# Nanobody side-chain changes against a PadR-domain protein

The target is Transcription regulator PadR N-terminal domain-containing protein.

Target sequence: MGNSKLYRGSLHTIILKLLEEHGKMYGYEITQKVKEITKGELNITEGALYPALHKLEAEELLDVEIAKVENRLRKYYKLTEKGSIETESKLKELEEYIRNMHTLVNAKWSI

Starting nanobody, numbered sequentially along the chain: EVQLVESGGGLVQAGGSLRLSCVASGINIKDGFMAWYRQPPGNERDWVATIFGSTTLYADSVKGRFTVSRDNAKNTLYLQMNSLEPEDTATYYCWDERRDIWGQGTLVTVSS

Modelled complex:
């Protein structure tokens, strides 16, 4: 089961990474892709997802587009140019965090 | 659990008005991308109106006659339908994009 509190510090980066990789996505599609990629281990709740999307949009990291899919109108999100730059920066920060945690957890990790 | 329940449908003469309600439970409509759709007898379900944030969107066939709104305190979505015409006869459905869920619908019949 995913832990939404542990996830909170990385949620923006996850959203940005998905949009970088897949182009535009609507919110439900984002939750399903994360679940698919992590084989059900990480589940983003709508209570966490939509506030994060709104904040990223307000920070001008995302643009929105209304489009018709399967006879329904949906709100798509995509990266702005600023969002693409920020995504690269956030991914570098996350990679460093993961490397440091891997070292701390393993104590004897080395080549 | 998440549930949407429509009400307010009925029989009305052409030129009349109706107000539909969609009460949501288990989900907060305040932050939602929500919509009204309708299904005329023997036809596919058609988009009517959408609301999200302060933005409202309408199908050309209803623009100027229908108004979508919401009351966050009552967790209720509304559709005010004015100047009704026989072609507005349909079952009207409330839809929430976040959960991809529908209400059970409320029938509106507009007689000439």
């Amino acid at each position: 089961m995913g832990n939404s509190k542990l996830y909170r510090g990385s949620l923006h980066t996850i959203i940005l990474k998905l949009l970088e990789e897949h182009g535009k996505m609507y919110g439900y599609e984002i939750t399903q892709k994360v679940k698919e990629i992590t084989k059900g281990e990480l589940n983003i709740t709508e209570g966490a997802l939509y506030p994060a999307l709104h904040k990223l949009e307000a920070e001008e990291l995302l643009d929105v587009e209304i489009a018709k899919v399967e006879n329904r109108l949906r709100k798509y999100y995509k990266l702005t140019e600023k969002g693409s730059i920020e995504t690269e920066s956030k991914l570098k920060e996350l990679e460093e965090y993961i490397r440091n945690m891997h070292t701390l957890v393993n104590a004897k990790w080395s080549i | 659990e998440v549930q949407l329940v429509e009400s307010g449908g009925g029989l009305v003469q052409a030129g009349g008005s109706l107000r539909l309600s969609c009460v949501a439970s288990g989900i907060n409509i305040k932050d939602g991308f929500m919509a009204w759709y309708r299904q005329p007898p023997g036809n596919e379900r058609d988009w009517v109106a959408t609301i999200f944030g302060s933005t409202t969107l309408y199908a050309d066939s209803v623009k100027g006659r229908f108004t979508v709104s919401r009351d966050n305190a009552k967790n209720t979505l509304y559709l005010q339908m004015n100047s009704l015409e026989p072609e507005d006869t349909a079952t009207y459905y409330c839809w929430d994009e976040r959960r991809d869920i529908w209400g059970q619908g409320t029938l509106v019949t507009v007689s000439s």

All structures and binding outcomes here are computed predictions, and none is a laboratory measurement.

## F52→L/R99→S

F52→L/R99→S is predicted to be damaging relative to the starting nanobody, which remains the working design. Binder F52, in CDR2, rests against target I66 and K75, while R99, in CDR3, forms a salt bridge with target E46. Leucine offers less surface, and serine has no charge. The mutant cannot be placed reliably on the target, so its new contacts are unknown.

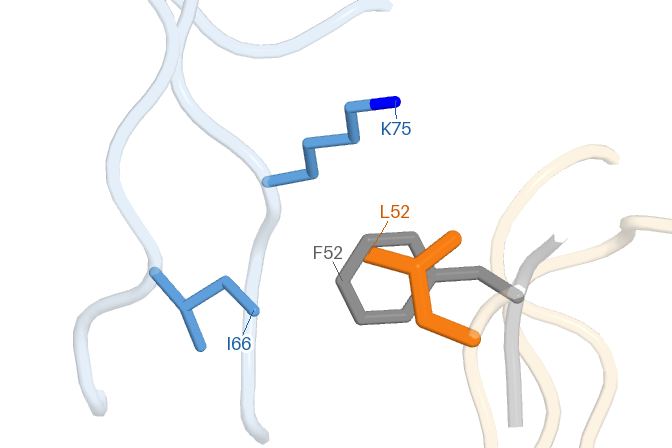
F52→L beside target I66 and K75, with the old side chain gray, the new one orange and target residues blue. These views use one predicted model apiece and draw its polar contacts as dashes; some don't hold up in repeat predictions, and the text doesn't count them.

## R98→Y/R99→K

The prediction for R98→Y/R99→K is also damaging. In the working design, CDR3 residue R98 lies against target Y50. Tyrosine removes its charge, while lysine at 99 stays positive but lacks arginine's forked hydrogen-bonding group for target E46. With no dependable model of the complex, neither change can be singled out.

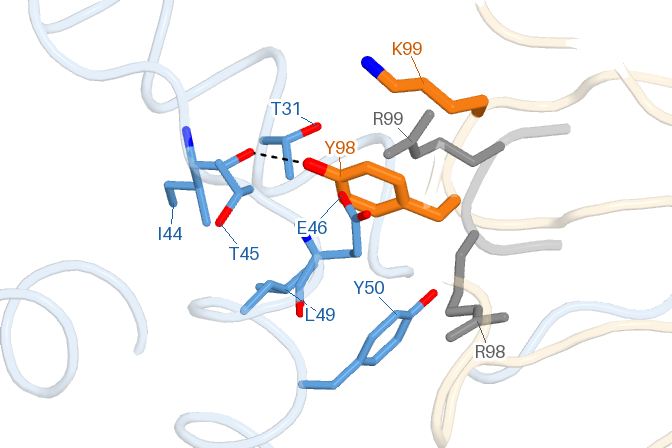
R98→Y/R99→K near target T31, E46 and Y50.

## R98→H/D100→S

R98→H/D100→S is expected to be damaging. Binder D100, in CDR3, forms salt bridges with R72 and R74 on a target strand, which neutral serine cannot replace. Histidine also shortens the side chain facing target Y50. Either loss could contribute, and the mutant's binding position is uncertain.

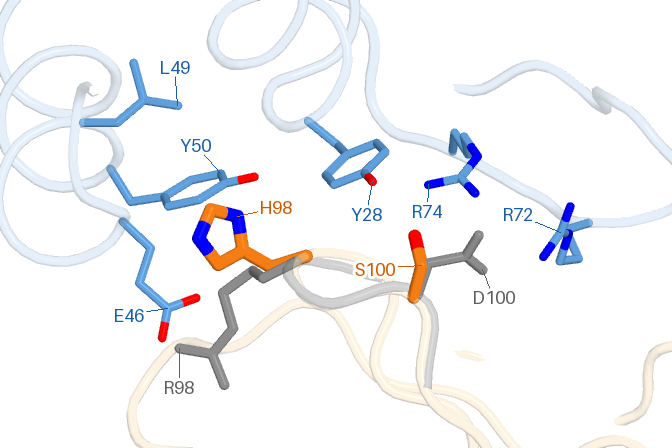
R98→H/D100→S overlaid on the earlier design's pose, near target Y50, R72 and R74.

## R98→K/D100→E

For R98→K/D100→E, the computed effect is damaging, and no trustworthy complex emerges. Both charges are retained, but lysine loses the flat group that arginine can lay against target Y50, and glutamate lengthens the side chain facing target R72 and R74. Shape therefore seems to matter at one or both positions.

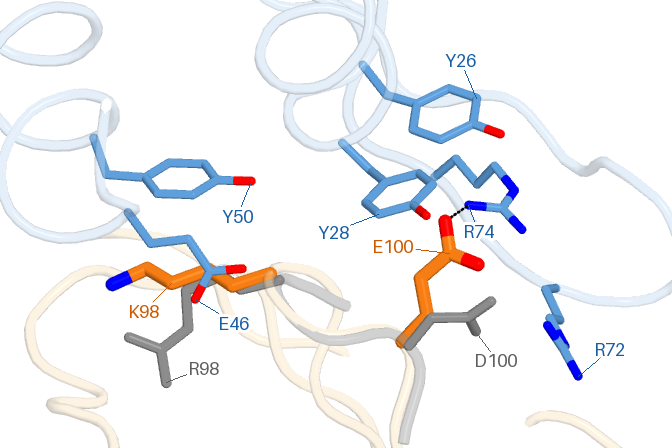
R98→K/D100→E near target Y50, R72 and R74.

## F33→Y/F52→Y

F33→Y/F52→Y is predicted to be damaging. Binder F33, in CDR1, lies across target I66, L73, R74 and K75, sharing I66 and K75 with F52. Each tyrosine adds a hydroxyl that needs room and a hydrogen-bonding partner. This partly nonpolar surface may not provide them, although the mutant's model is too uncertain to tell.

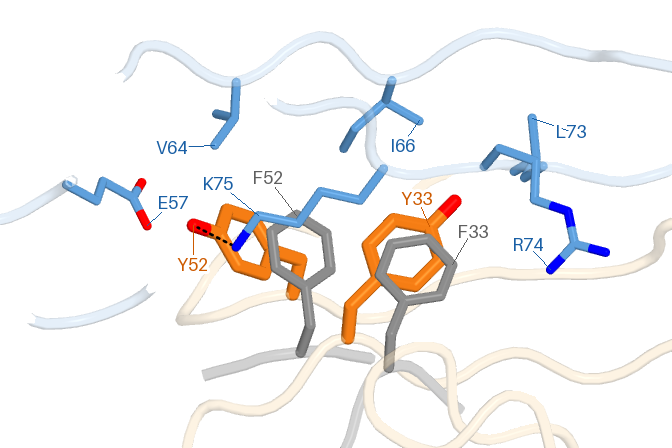
F33→Y/F52→Y near target I66, L73, R74 and K75.

## F52→L/R99→K

Combining F52→L/R99→K gives a damaging prediction. The changes remove the ring beside target I66 and K75 and alter the partner of target E46. As with serine at 99, no reliable pose results, so restoring a positive charge there does not rescue the leucine mutant.

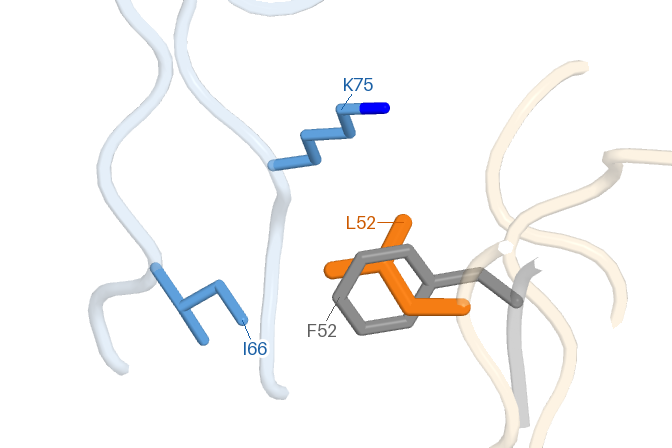
F52→L beside target I66 and K75.

## L57→F/R99→K

L57→F/R99→K is computed to be damaging. Binder L57, in CDR2, touches target I66, where phenylalanine would need more space, and lysine again replaces the arginine paired with target E46. The new contacts are unresolved. Every K99 mutant so far fares worse, but each carries a second change.

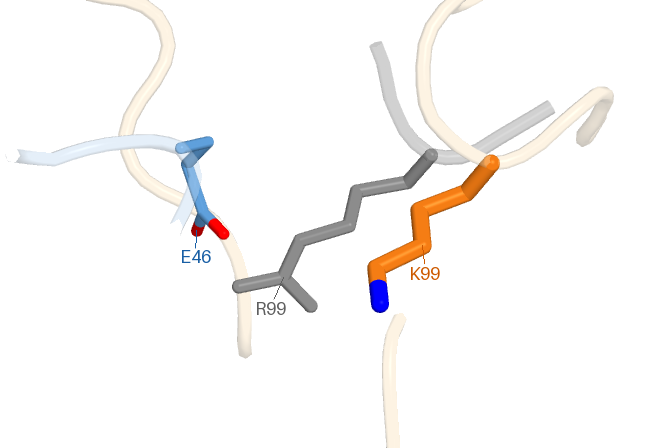
R99→K beside target E46.

## F52→D/L57→I

F52→D/L57→I is predicted to be advantageous and becomes the working design. Binder D52 gives up the ring's contact with target I66, but stays against target K75 and adds a salt bridge to it. I57 only grazes I66. Since hydrophobic contact there declines, the new charge pair is the likelier source of the gain, although the changes are not tested apart.

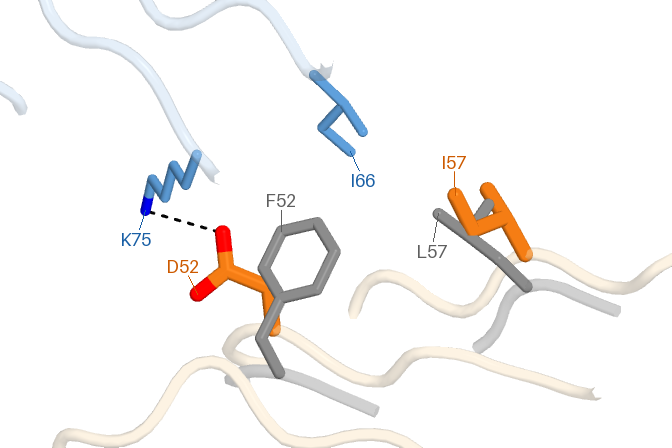
F52→D/L57→I beside target I66 and K75.

## W95→Y/D100→Q

Against this new working design, W95→Y/D100→Q is predicted to be severely damaging. CDR3 residue W95 spreads its indole ring over target R72, L73 and R74, and D100 pairs with the same arginines. A smaller ring and a neutral amide plausibly weaken both holds on this strand. The mutant has no well-defined pose.

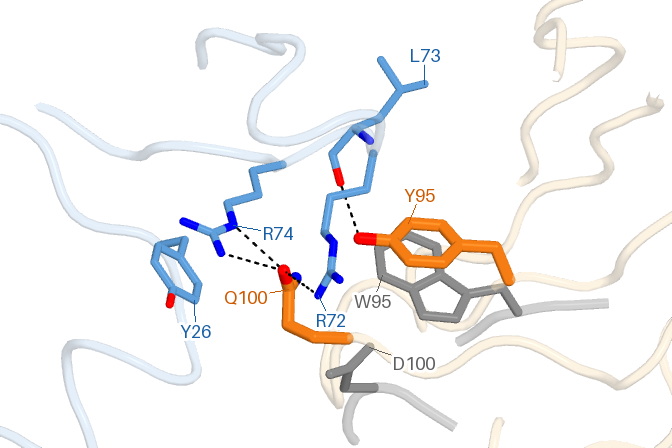
W95→Y/D100→Q near target R72, L73 and R74.

## D52→E/R98→D

The expected effect of D52→E/R98→D is strongly damaging. Glutamate keeps the charge facing target K75 but extends it farther. Aspartate at 98 shortens the side chain beside target Y50 and brings negative charge toward a helix that carries E46. Poor fit or repulsion could be responsible, but the prediction leaves the contacts undetermined.

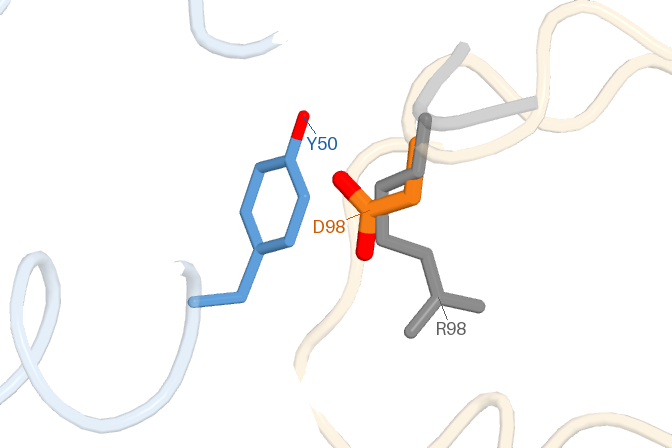
R98→D overlaid on the earlier design's pose, beside target Y50.

## D31→N/F33→N

D31→N/F33→N is predicted to be highly damaging and yields no credible pose. In CDR1, D31 loses its charge beside target H54, and F33 trades the ring covering target I66 and L73 to K75 for a small polar amide. The loss of nonpolar surface is a plausible cause, though the change at 31 may contribute.

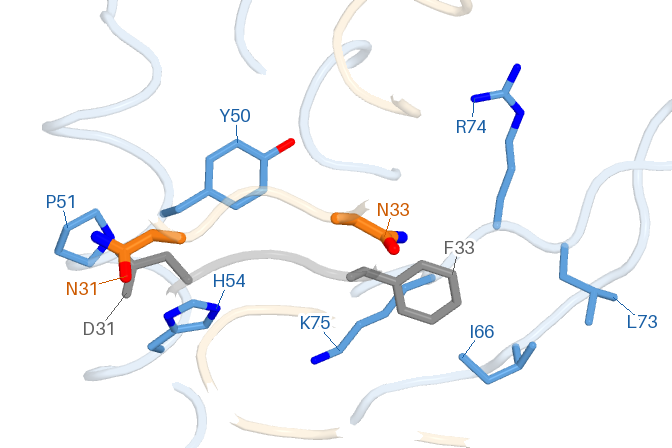
D31→N/F33→N near target H54, I66, L73, R74 and K75.

## D52→N/D100→Y

A severely damaging effect is computed for D52→N/D100→Y. The changes remove the acids that pair with target K75, R72 and R74, and tyrosine adds considerable bulk. The mutant cannot be positioned with confidence, consistent with this basic strand needing negatively charged partners.

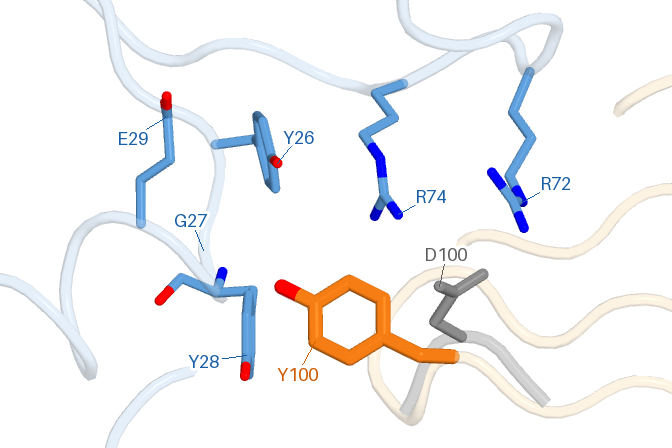
D100→Y overlaid on the earlier design's pose, near target Y26, Y28, R72 and R74.

## D52→N/R99→L

D52→N/R99→L is likewise predicted to be very damaging. Asparagine preserves aspartate's size but cannot form its salt bridge to target K75, and leucine offers target E46 neither charge nor hydrogen bonds. The modelled complex is unreliable, and the two losses cannot be separated.

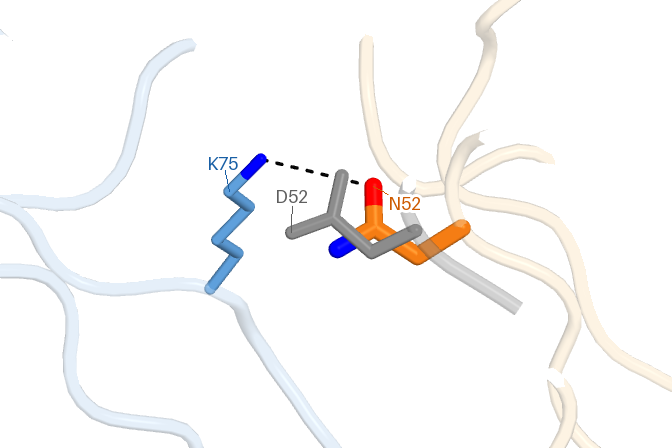
D52→N beside target K75.

## W95→F/D100→N

For W95→F/D100→N, the prediction is strongly damaging, again without a dependable pose. Phenylalanine has less area than tryptophan to cover target R72 to R74, and asparagine neutralizes the arginines' partner. As with W95→Y/D100→Q, an aromatic ring and an amide appear insufficient here.

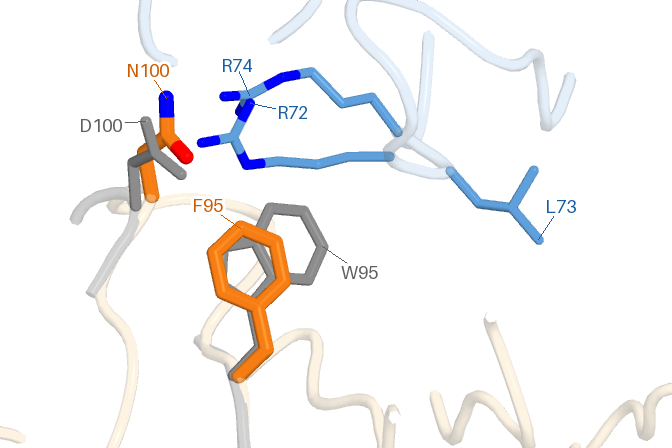
W95→F/D100→N overlaid on the earlier design's pose, near target R72, L73 and R74.

## D52→F/R98→Y

D52→F/R98→Y is expected to be highly damaging. Restoring phenylalanine removes the salt bridge to target K75, while tyrosine replaces the arginine against target Y50. The mutant's placement is uncertain. The result fits a preference for aspartate at 52, but cannot reveal tyrosine's own effect.

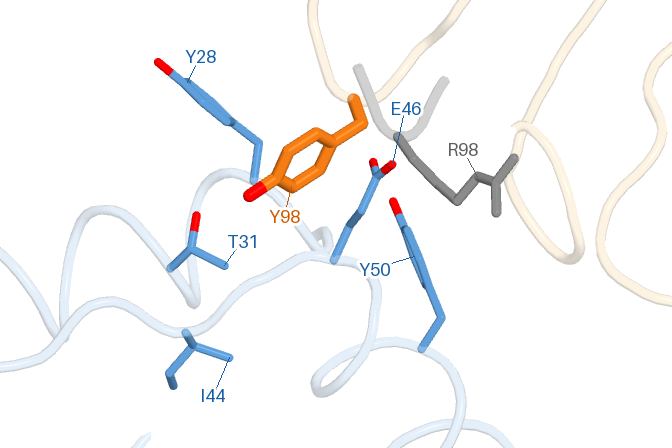
R98→Y near target Y28, T31, E46 and Y50.

## F33→L/R98→Y

F33→L/R98→Y is predicted to be strongly advantageous and is carried forward as the working design. Where R98 touched only target Y50, Y98 nestles among G27, Y28, T31, E46 and Y50 on the target's helices and hydrogen-bonds to T31. The smaller L33 keeps only target K75 from the former ring's contacts.

Elsewhere, binder D52 gains contact and a hydrogen bond with target H54, and I57 settles against target I66. Binder D31 leaves target H54 and now touches G47, while W95 loses target L73.

The broader contact of Y98 probably contributes, yet this tyrosine also appears in the damaging mutants with K99 or F52. Its benefit may depend on retaining R99 and D52, or on L33 letting the interface adjust.

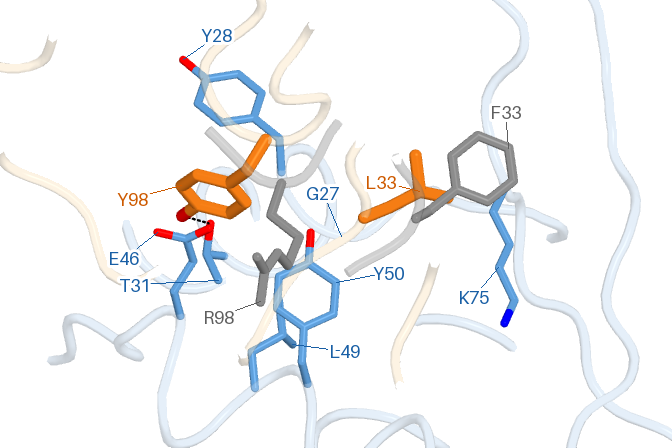
F33→L/R98→Y near target G27, Y28, T31, E46, Y50 and K75.

## D31→E/Y98→T

Relative to that design, D31→E/Y98→T is predicted to be severely damaging. Binder T98 retains only target Y50, losing the rest of the tyrosine's site and its hydrogen bond to T31. E31 touches target P51 instead of G47. Binder L33 also parts from target K75, and D52 from H54. Threonine appears too small for the site, although the longer acid at 31 may add to the disruption.

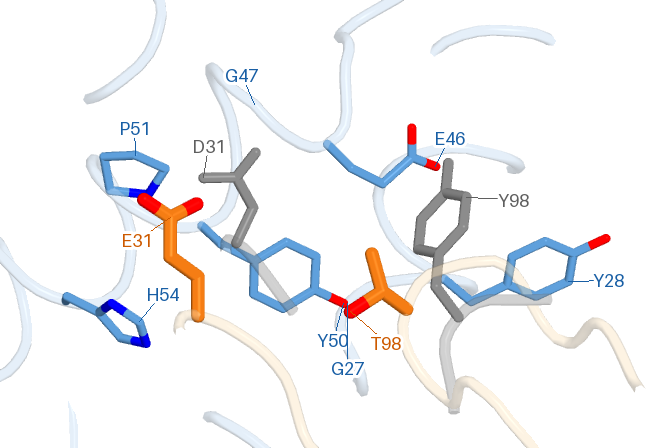
D31→E/Y98→T near target G27, Y28, G47, Y50, P51 and H54.

## Y98→E/R99→P

Y98→E/R99→P has a strongly damaging computed effect. Glutamate replaces the ring with a negative charge near target E46, while proline removes the salt bridge to that residue and constrains the CDR3 backbone. These are plausible causes only, because no reliable complex is obtained.

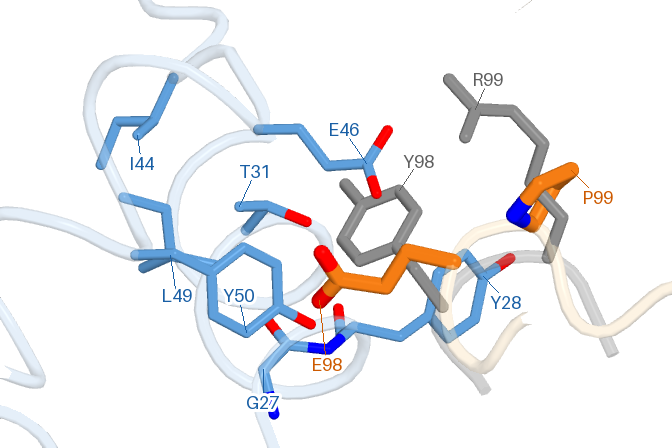
Y98→E/R99→P overlaid on the earlier design's pose, near target Y28, T31, E46 and Y50.

## The final design

The best design overall carries F33→L/F52→D/L57→I/R98→Y. It has a confidently modelled interface and is predicted to bind far better than the starting nanobody.

Final sequence: EVQLVESGGGLVQAGGSLRLSCVASGINIKDGLMAWYRQPPGNERDWVATIDGSTTIYADSVKGRFTVSRDNAKNTLYLQMNSLEPEDTATYYCWDEYRDIWGQGTLVTVSS

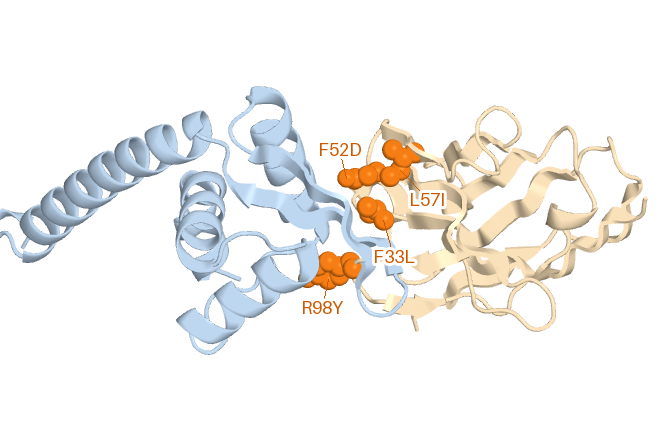
The final complex, with the target pale blue, the binder pale orange and side chains that differ from the start as orange spheres.

## What the target wants from a binder

Along the target's basic strand, the predictions favor short acids and a broad aromatic ring. Binder D100 pairs with target R72 and R74, and W95 covers both. Binder D52 pairs with target K75 and, in the final model, hydrogen-bonds to target H54 and Y77. Beside it, the favored design uses aliphatic side chains: L33 against target K75 and I57 against I66.

On the target's helices, the predictions favor tyrosine at binder position 98, between Y28, E46 and Y50 and hydrogen-bonded to T31, together with arginine at 99 for the salt bridge to E46.

Several unchanged binder residues support these contacts. E97 hydrogen-bonds along target R74 and K75, while framework residues Y37, R45, W47 and W102 engage target N71 to L73. Binder D96 sits near the like charge of target E46, but no mutant tests that position.

The predictions disfavor neutralizing or lengthening D52 and D100, shrinking W95, replacing R99 even with lysine, or placing a small or acidic residue at 98. Polar replacements at 33 and changes to D31 also occur only in mutants predicted to be damaging. Because every mutant combines two changes, each single-position preference remains an inference.